The target is a Campylobacterales protein containing the Campylobacter invasion antigen D C-terminal domain, possibly shown only in part: MELRDLVLSTLEELDDRIEREDEIKEKIAALEDEDRRRQQQAAQKAQDVEKSALPVVRSDDEIAFLKHTKERLQTLFEGLKSSEIKDPEAKLELTLKYLQLLLAQVDERVHEVKESNR

The starting design is a 70-residue, three-helix minibinder: SSELARQIEELKKKVKKLKDPEVKLEMAIKVGMIALMAARDLYKDGEDEEADELIEAAIDFLMDVLAEMQ

Computed backbone of the complex, before any changes:
């Protein structure tokens, strides 16, 4: 029951996020197509065009967070494979508790970063 | 049940479609946790082999997502 509700809500969240990414992709493609048309017109007139576009820069904090989280997950799974804990249910419960804490950190990070990029 | 296993596979496919690495990682962890919770229920029902397979598949999925991030 509780698991079923989590599955359904997660399916909805994934669909919403995928749709949002597709919408952003379509908007970027339209902007690139418009930019290509302007470049063709500018080539006819031989105009100097100053391109003032900030590069997409992922902050050092974002890069470090992703790398650190990846390393923690890899260490967890390697530890599970070589663990002295032989009770599979106990091992599973520890893994779930660890992933729950990690998810809370990642979720807080995603909300903080995506909202602060206003 | 087979419906839950099907839904978990659907969740995995949808995570793989995401491009934003932080969002993808967040959702991958959540789907991995769902699979592990399903495995916990299988252990309680005495379906140990099915639970083991689901756990291994969940770990493989998370490692695949991590490998895609670099």
């Amino acid at each position: 029951m509780e698991l079923r509700d989590l599955v359904l809500s997660t399916l909805e969240e994934l669909d919403d996020r995928i749709e949002r990414e597709d919408e952003i992709k379509e908007k970027i493609a339209a902007l690139e197509d418009e930019d290509r048309r302007r470049q063709q017109q500018a080539a006819q007139k031989a105009q100097d065009v100053e391109k003032s576009a900030l590069p997409v820069v992922r902050s050092d904090d974002e890069i470090a967070f992703l790398k650190h989280t990846k390393e923690r997950l890899q260490t967890l799974f390697e530890g599970l494979k070589s663990s002295e804990i032989k009770d599979p249910e106990a091992k599973l419960e520890l893994t779930l508790k660890y992933l729950q804490l990690l998810l809370a950190q990642v979720d807080e990070r995603v909300h903080e970063v995506k909202e602060s990029n206003r | 049940s087979s419906e839950l296993a099907r839904q978990i596979e659907e969740l995995k496919k949808k995570v793989k479609k995401l491009k934003d690495p932080e969002v993808k990682l967040e959702m991958a962890i959540k789907v991995g946790m769902i699979a592990l919770m399903a495995a916990r229920d299988l252990y309680k029902d005495g379906e140990d082999e099915e639970a083991d397979e689901l756990i291994e598949a969940a770990i493989d999925f998370l490692m695949d997502v991590l490998a895609e991030m670099q």

The site is largely helical. The target's Leu3 to Glu21 stretch meets binder helices 1 and 2, while its Glu62 to Lys114 stretch meets helices 2 and 3. All structures and outcomes here are computed predictions, untested in the laboratory.

Edits and bare position numbers refer to the binder, and three-letter residue names to the target. Each trial modifies the running best, and its edits carry forward only where stated.

Q: Glutamine 7 touches Val7, valine 23 touches Arg17, and methionine 33, in helix 2, lies against Leu96, Leu99, Gln100 and Leu103. What does Q7E/V23L/M33N do?

A: Predicted binding is reduced. Glutamate 7 adds a salt bridge to Arg4 and leucine 23 keeps Arg17, but asparagine 33 reaches only Leu99. A polar amide probably suits this leucine-rich patch poorly.

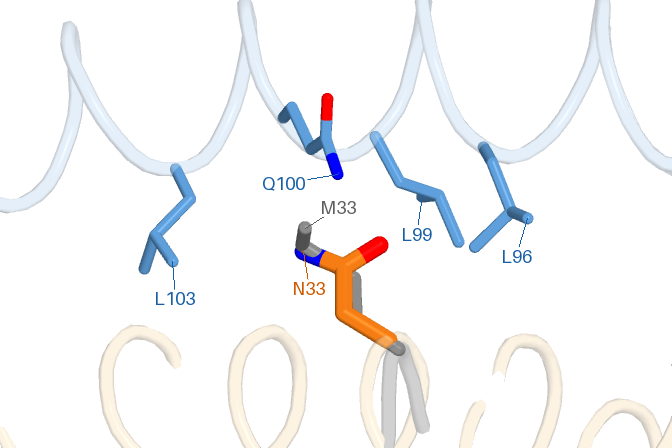
M33N beside Leu96, Leu99 and Leu103, with the old side chain gray, the new orange and target residues blue. Each close-up shows one of several predicted models, with close polar atoms joined by dashes; only those that persist from model to model count as bonds in the text.

Q: Glutamate 26, in helix 2, pairs with Arg17 but sits near the acidic Glu13 and Asp107. How does E26Q/M33V fare, which also shortens the methionine facing the leucine patch?

A: It is superior by the score and becomes the running best. Glutamine hydrogen-bonds to Arg17 and Asp107, plausibly relieving repulsion, while valine stays nonpolar and retains Leu96, Leu99 and Gln100. Either edit could be responsible.

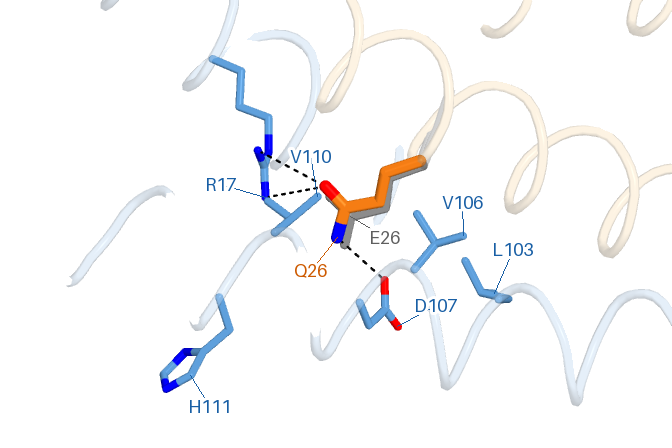
E26Q among Arg17, Val106, Asp107 and Val110.

Q: Leucine 11 rests on Thr10 and Leu11, leucine 66 on Lys70 and Leu73, and methionine 69 on Leu66. What follows from L11A/L66V/M69I?

A: Predicted affinity is higher, and all three edits carry forward. Alanine only grazes the target, valine adds Gln74, and isoleucine keeps Leu66 while its backbone hydrogen-bonds to Lys70. The binder's C-terminal end may sit more snugly.

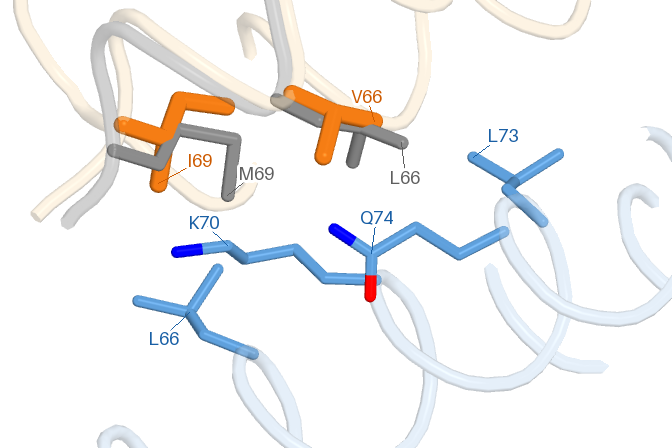
L66V and M69I near Leu66, Lys70, Leu73 and Gln74.

Q: Glutamine 7 now touches Val7 and Leu11, lysine 17 touches Ile18, and the backbone of loop lysine 19 bonds to Glu21. What about Q7L/K17R/K19E?

A: Predicted binding is essentially unchanged. Leucine adds Leu8 and arginine keeps Ile18. Glutamate pairs with Lys25 but lies near Glu21, so attraction and repulsion may cancel.

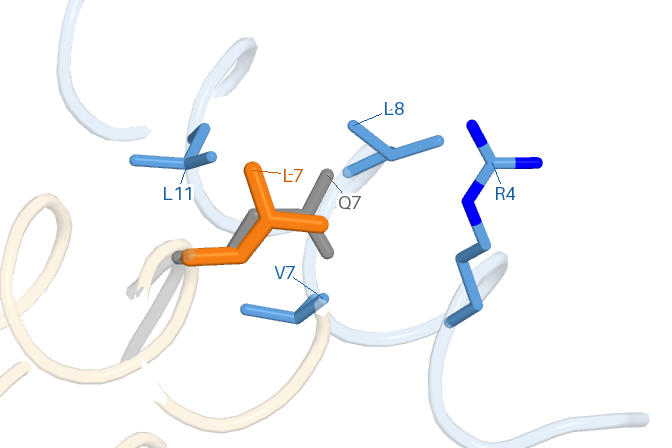
Q7L beside Arg4, Val7, Leu8 and Leu11.

Q: Valine 23 leans on Arg17, while glutamate 56, in helix 3, has no lasting target contact. With the same loop edit, how does K19E/V23I/E56D compare?

A: It is about level by the score. Glutamate 19 repeats its trade-off, aspartate 56 stays uninvolved, and isoleucine extends to Val110 and Lys114 without evident benefit.

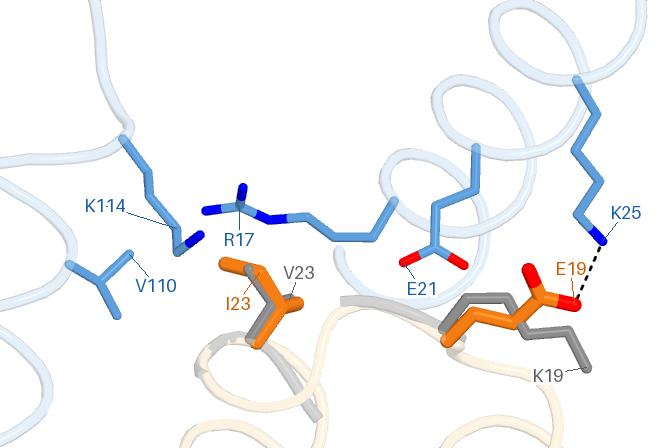
V23I and K19E with Arg17, Glu21, Lys25, Val110 and Lys114.

Q: In helix 1, leucine 4 meets Leu3 and Val7, and lysine 17 meets Ile18. What does L4M/K17R change?

A: Predicted affinity stays about the same. Methionine adds Arg4 and arginine still meets Ile18. Both swaps largely preserve the chemistry, which may explain the tie.

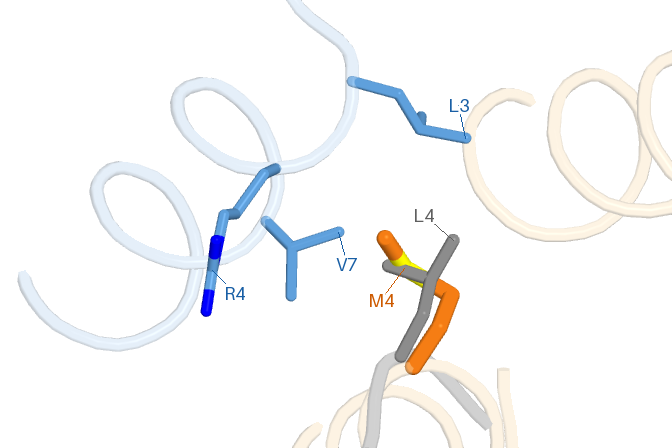
L4M beside Leu3, Arg4 and Val7.

Q: Glutamine 7 contacts Val7 and Leu11, alanine 11 skims Leu11 and Leu14, and valine 66 contacts Lys70, Leu73 and Gln74. What happens with Q7L/A11L/V66L?

A: The set is predicted to be tolerated, without gain. Leucine 7 touches only Val7, and the restored leucines recover their original contacts. This hints that M69I mattered most earlier, though Q7L clouds the comparison.

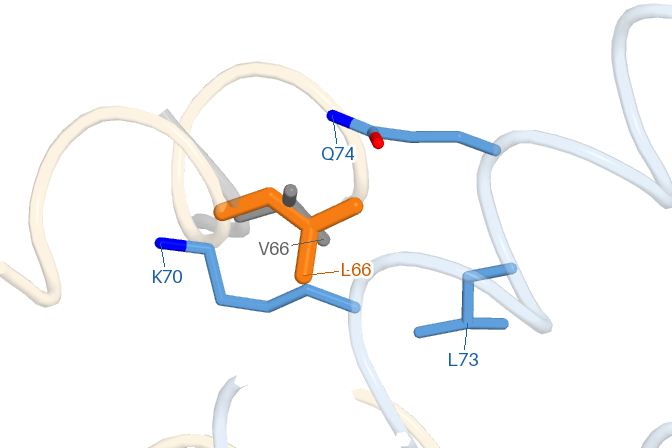
V66L against Lys70, Leu73 and Gln74.

Q: Does Q7L/V23I, changing the glutamine beside Val7 and the valine beside Arg17, make a difference?

A: Predicted binding is effectively unchanged. Leucine gains Leu8, and isoleucine gains Val110 and Lys114. Extra nonpolar contact at these positions seems to count for little.

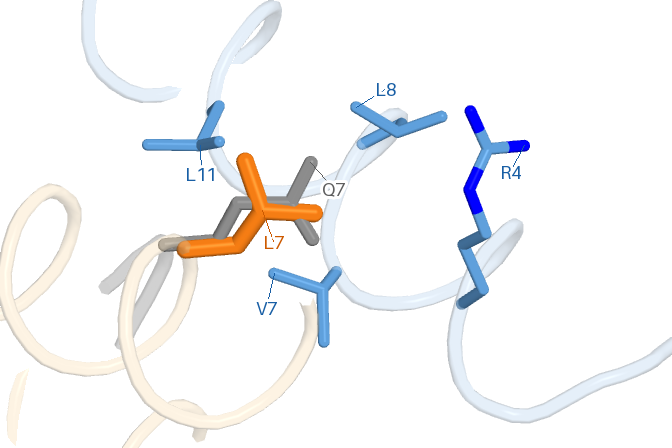
Q7L with Arg4, Val7, Leu8 and Leu11.

Q: In helix 2, methionine 27 lies on Glu13 and Leu14, and alanine 38 scarcely reaches Leu3. With the glutamine beside Val7 also replaced, how does Q7L/M27Q/A38F do?

A: It roughly ties the running best by the score. Leucine adds Leu8, phenylalanine rests on Leu3, and glutamine 27 hydrogen-bonds to Glu13 while touching Leu14 and Arg17. These mixed surroundings apparently accept a polar side chain.

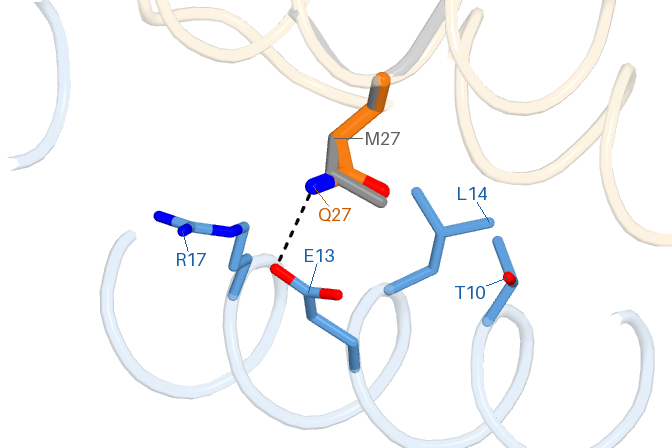
M27Q among Thr10, Glu13, Leu14 and Arg17.

Q: Glutamate 22 pairs with Arg109 and Lys114 and touches Glu62, Phe65 and Leu66, while methionine 63 touches Gln74 and Phe77. What comes of E22L/M63E?

A: The pair is predicted to be neutral. Leucine gives up the salt bridges but nestles against Phe65, Leu66, Arg109 and Val110. Glutamate 63 keeps Phe77 and pairs with Lys81. These contacts, and less repulsion from Glu62, may offset the loss.

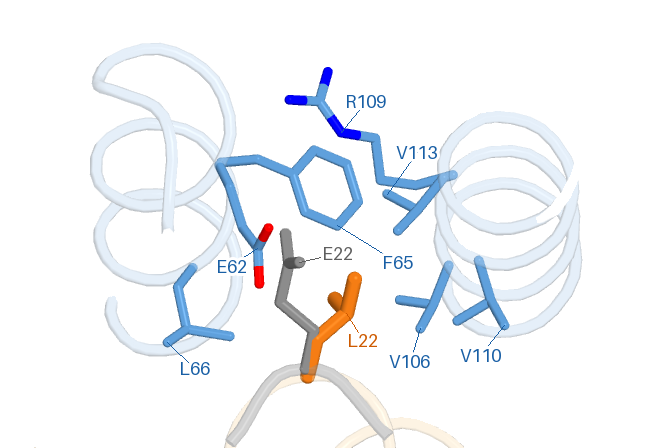
E22L among Glu62, Phe65, Leu66, Arg109 and Val110.

Q: Alanine 11 makes little contact, leucine 36 covers Leu92, Thr95 and Leu96, and isoleucine 69 holds Leu66 and Lys70. What is the effect of A11L/L36R/I69F?

A: Predicted affinity is far lower, and the binder shifts. Arginine pairs with Glu93 but leaves Leu92 and Thr95, and phenylalanine finds no stable partner. Leucine 11 regains Thr10 and Leu11 and was tolerated before, so lost packing at 36 or 69 is the likelier cause.

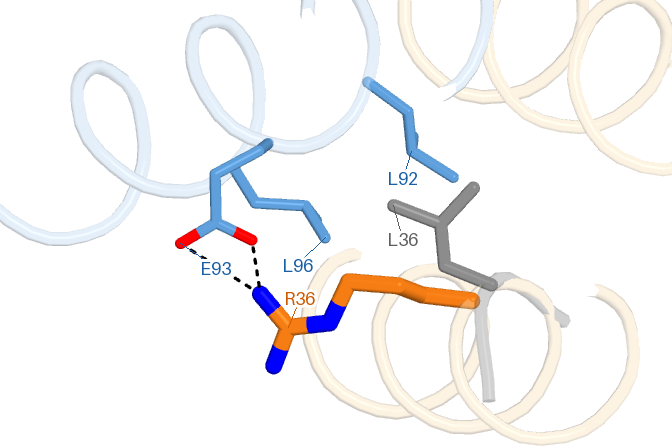
L36R near Leu92, Glu93 and Leu96, with the old binder superimposed.

Q: Proline 21 touches Leu66, isoleucine 34 sits on Leu6, Val7 and Thr10, and leucine 62 touches Phe77. How does P21M/I34M/L62M fare?

A: It is inferior by the score. Methionines 21 and 62 keep the old partners, the latter adding Leu99, but the binder moves, and positions 4, 7 and 34 lose contacts near the target's N-terminus. Branched isoleucine may anchor that region, though losing proline's rigidity could also matter.

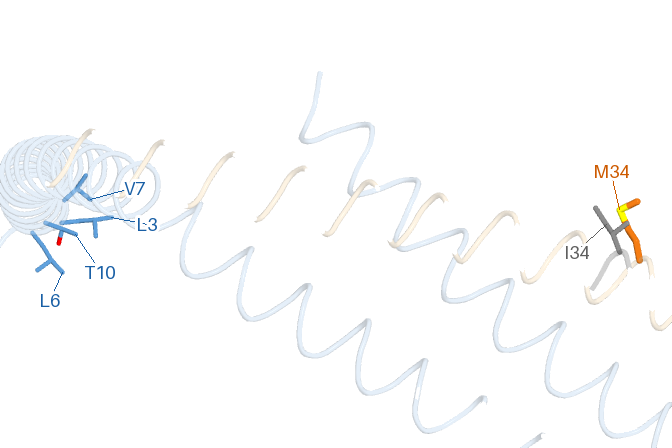
I34M with Leu3, Leu6, Val7 and Thr10.

Q: Glutamate 10 touches Leu11, while lysine 30 lies along Thr10 and Leu103 and pairs with Glu13. What about E10V/K30R?

A: It is expected neither to help nor to hurt. Valine keeps Leu11, and arginine preserves lysine's contacts while also pairing with Asp107. Either long, positive side chain seems to serve.

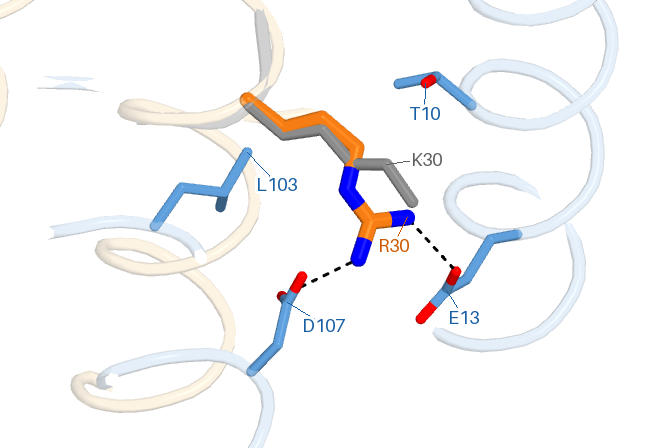
K30R among Thr10, Glu13, Leu103 and Asp107.

Q: Lysine 30 pairs with Glu13, and arginine 40, further along helix 2, pairs with Glu93 and touches Leu96. What does K30A/R40L do?

A: Predicted binding is reduced. Alanine retains only Leu103, while leucine touches Glu89, Leu92, Glu93 and Leu96. Both salt bridges disappear, and the added packing probably cannot replace them.

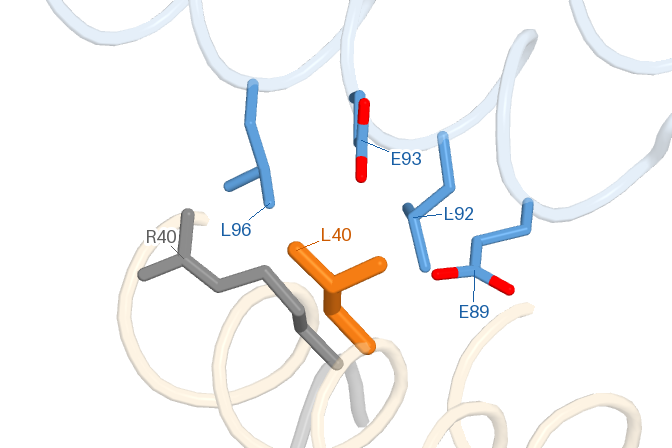
R40L beside Glu89, Leu92, Glu93 and Leu96.

Q: Methionine 27 meets Glu13 and Leu14; valine 33 meets Leu96, Leu99 and Gln100; leucine 36 meets Leu92, Thr95 and Leu96. How does M27F/V33L/L36I compare?

A: It is predicted to be damaging. Phenylalanine keeps the same partners, but position 33 loses Leu99 and position 36 loses Thr95. All three remain hydrophobic, suggesting that shape matters too.

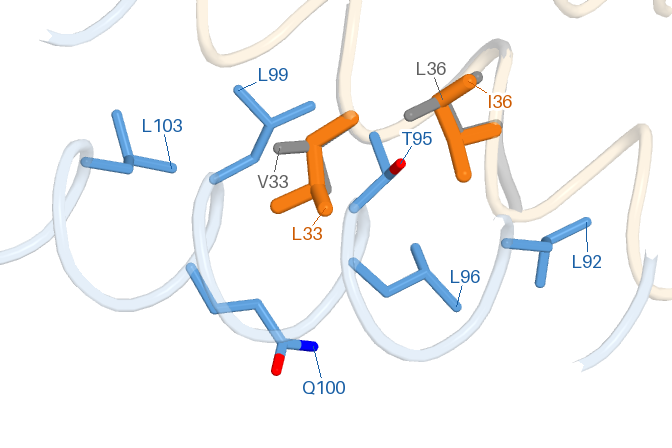
V33L and L36I against Leu92, Thr95, Leu96 and Leu99.

Q: Glutamate 22 forms salt bridges with Arg109 and Lys114, and arginine 40 with Glu93. What follows from E22K/R40M?

A: Predicted binding is greatly reduced. Lysine pairs with Glu62 but leaves Phe65 and Leu66, and methionine touches Glu89, Leu92 and Glu93 without offering a charge. Losing the original bridges along with packing at 22 is a plausible cause.

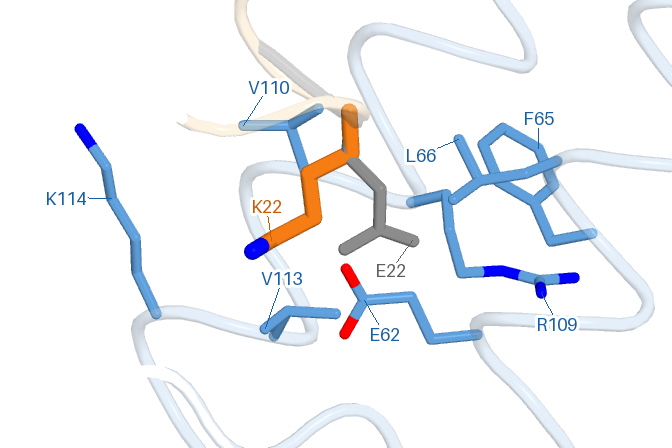
E22K among Glu62, Phe65, Leu66, Arg109 and Lys114.

Q: Lysine 14, in helix 1, spans Leu11, Leu14 and Ile18 and pairs with Asp15, while loop leucine 18 touches Arg17 and Ile18. What happens with K14A/L18I?

A: The pair is expected to hurt. Alanine reaches only Leu14, and isoleucine merely brushes the target. Thinner packing and the missing salt bridge probably loosen the hold on this target helix.

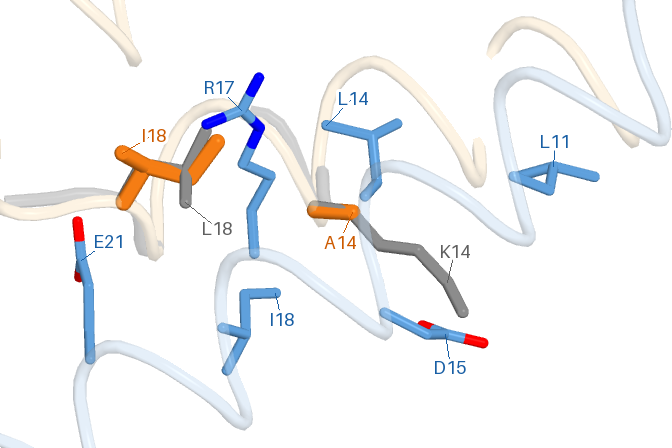
K14A and L18I along Leu11, Leu14, Asp15 and Ile18.

Q: Loop aspartate 20 pairs with Lys114, lysine 30 pairs with Glu13, and isoleucine 59 rests on Phe77. How does D20Y/K30M/I59F do?

A: Predicted affinity is lower. Tyrosine lies on Glu21 and Ile24, methionine on Leu6 and Leu103, and phenylalanine adds Leu80 and Thr95. Both salt bridges vanish, as does glutamate 22's link to Lys114, likely outweighing the new packing.

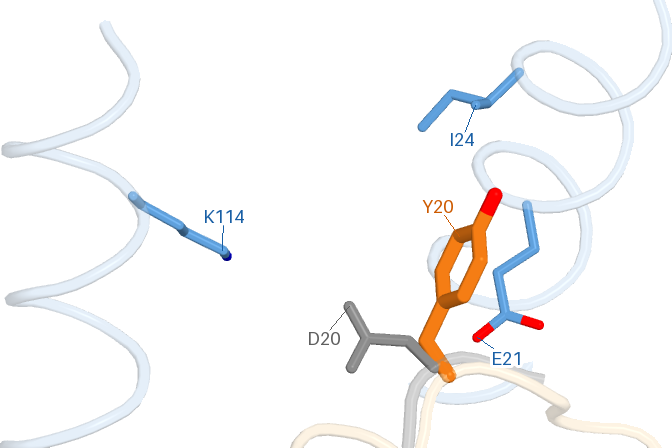
D20Y near Glu21, Ile24 and Lys114.

Q: Glutamate 22 combines its salt bridges with packing against Phe65 and Leu66, and valine 66 touches Lys70, Leu73 and Gln74. What does E22N/V66D bring?

A: It is far inferior by the score. Asparagine touches only Glu62, and aspartate pairs with Lys70 but loses Leu73 and Gln74. These short polar residues probably cannot cover the nonpolar surface that leucine reaches from either position.

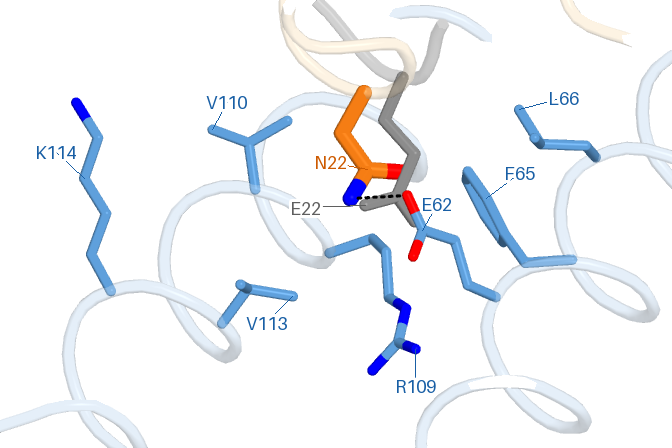
E22N among Glu62, Phe65, Leu66, Arg109 and Lys114.

The overall best design carries E26Q/M33V and L11A/L66V/M69I, and its interface is predicted with confidence: SSELARQIEEAKKKVKKLKDPEVKLQMAIKVGVIALMAARDLYKDGEDEEADELIEAAIDFLMDVVAEIQ

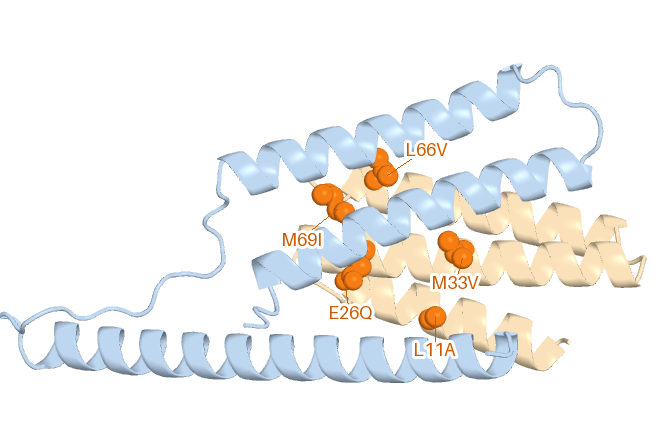
The final complex, with the target pale blue, the binder pale orange and side chains that differ from the start as orange spheres.

The predictions favor an interface centered on binder helix 2, although grouped edits make each position's role an inference. They favor well-fitted hydrophobic residues: valine 33 and leucine 36 around Leu96, and isoleucine 34 against Leu6 and Val7. Toward the binder's end, they favor valine or leucine at 66 and isoleucine at 69. Isoleucine 29 and tyrosine 43 also line the interface but are never varied.

Around that core, they favor neutral glutamine at 26 near Asp107, lysine or arginine at 30 for Glu13, lysine at 14 for Asp15, arginine at 40 for Glu93, and aspartate at 20 for Lys114. Position 22 appears to need a side chain that reaches Phe65 and Leu66, as glutamate and leucine do.

The predictions disfavor designs that put polar residues on the leucine patches, reshape snug hydrophobic contacts, or remove the positive partners of the target's acids. Extra contacts at positions 4, 7, 23 and 38 bring no evident predicted gain.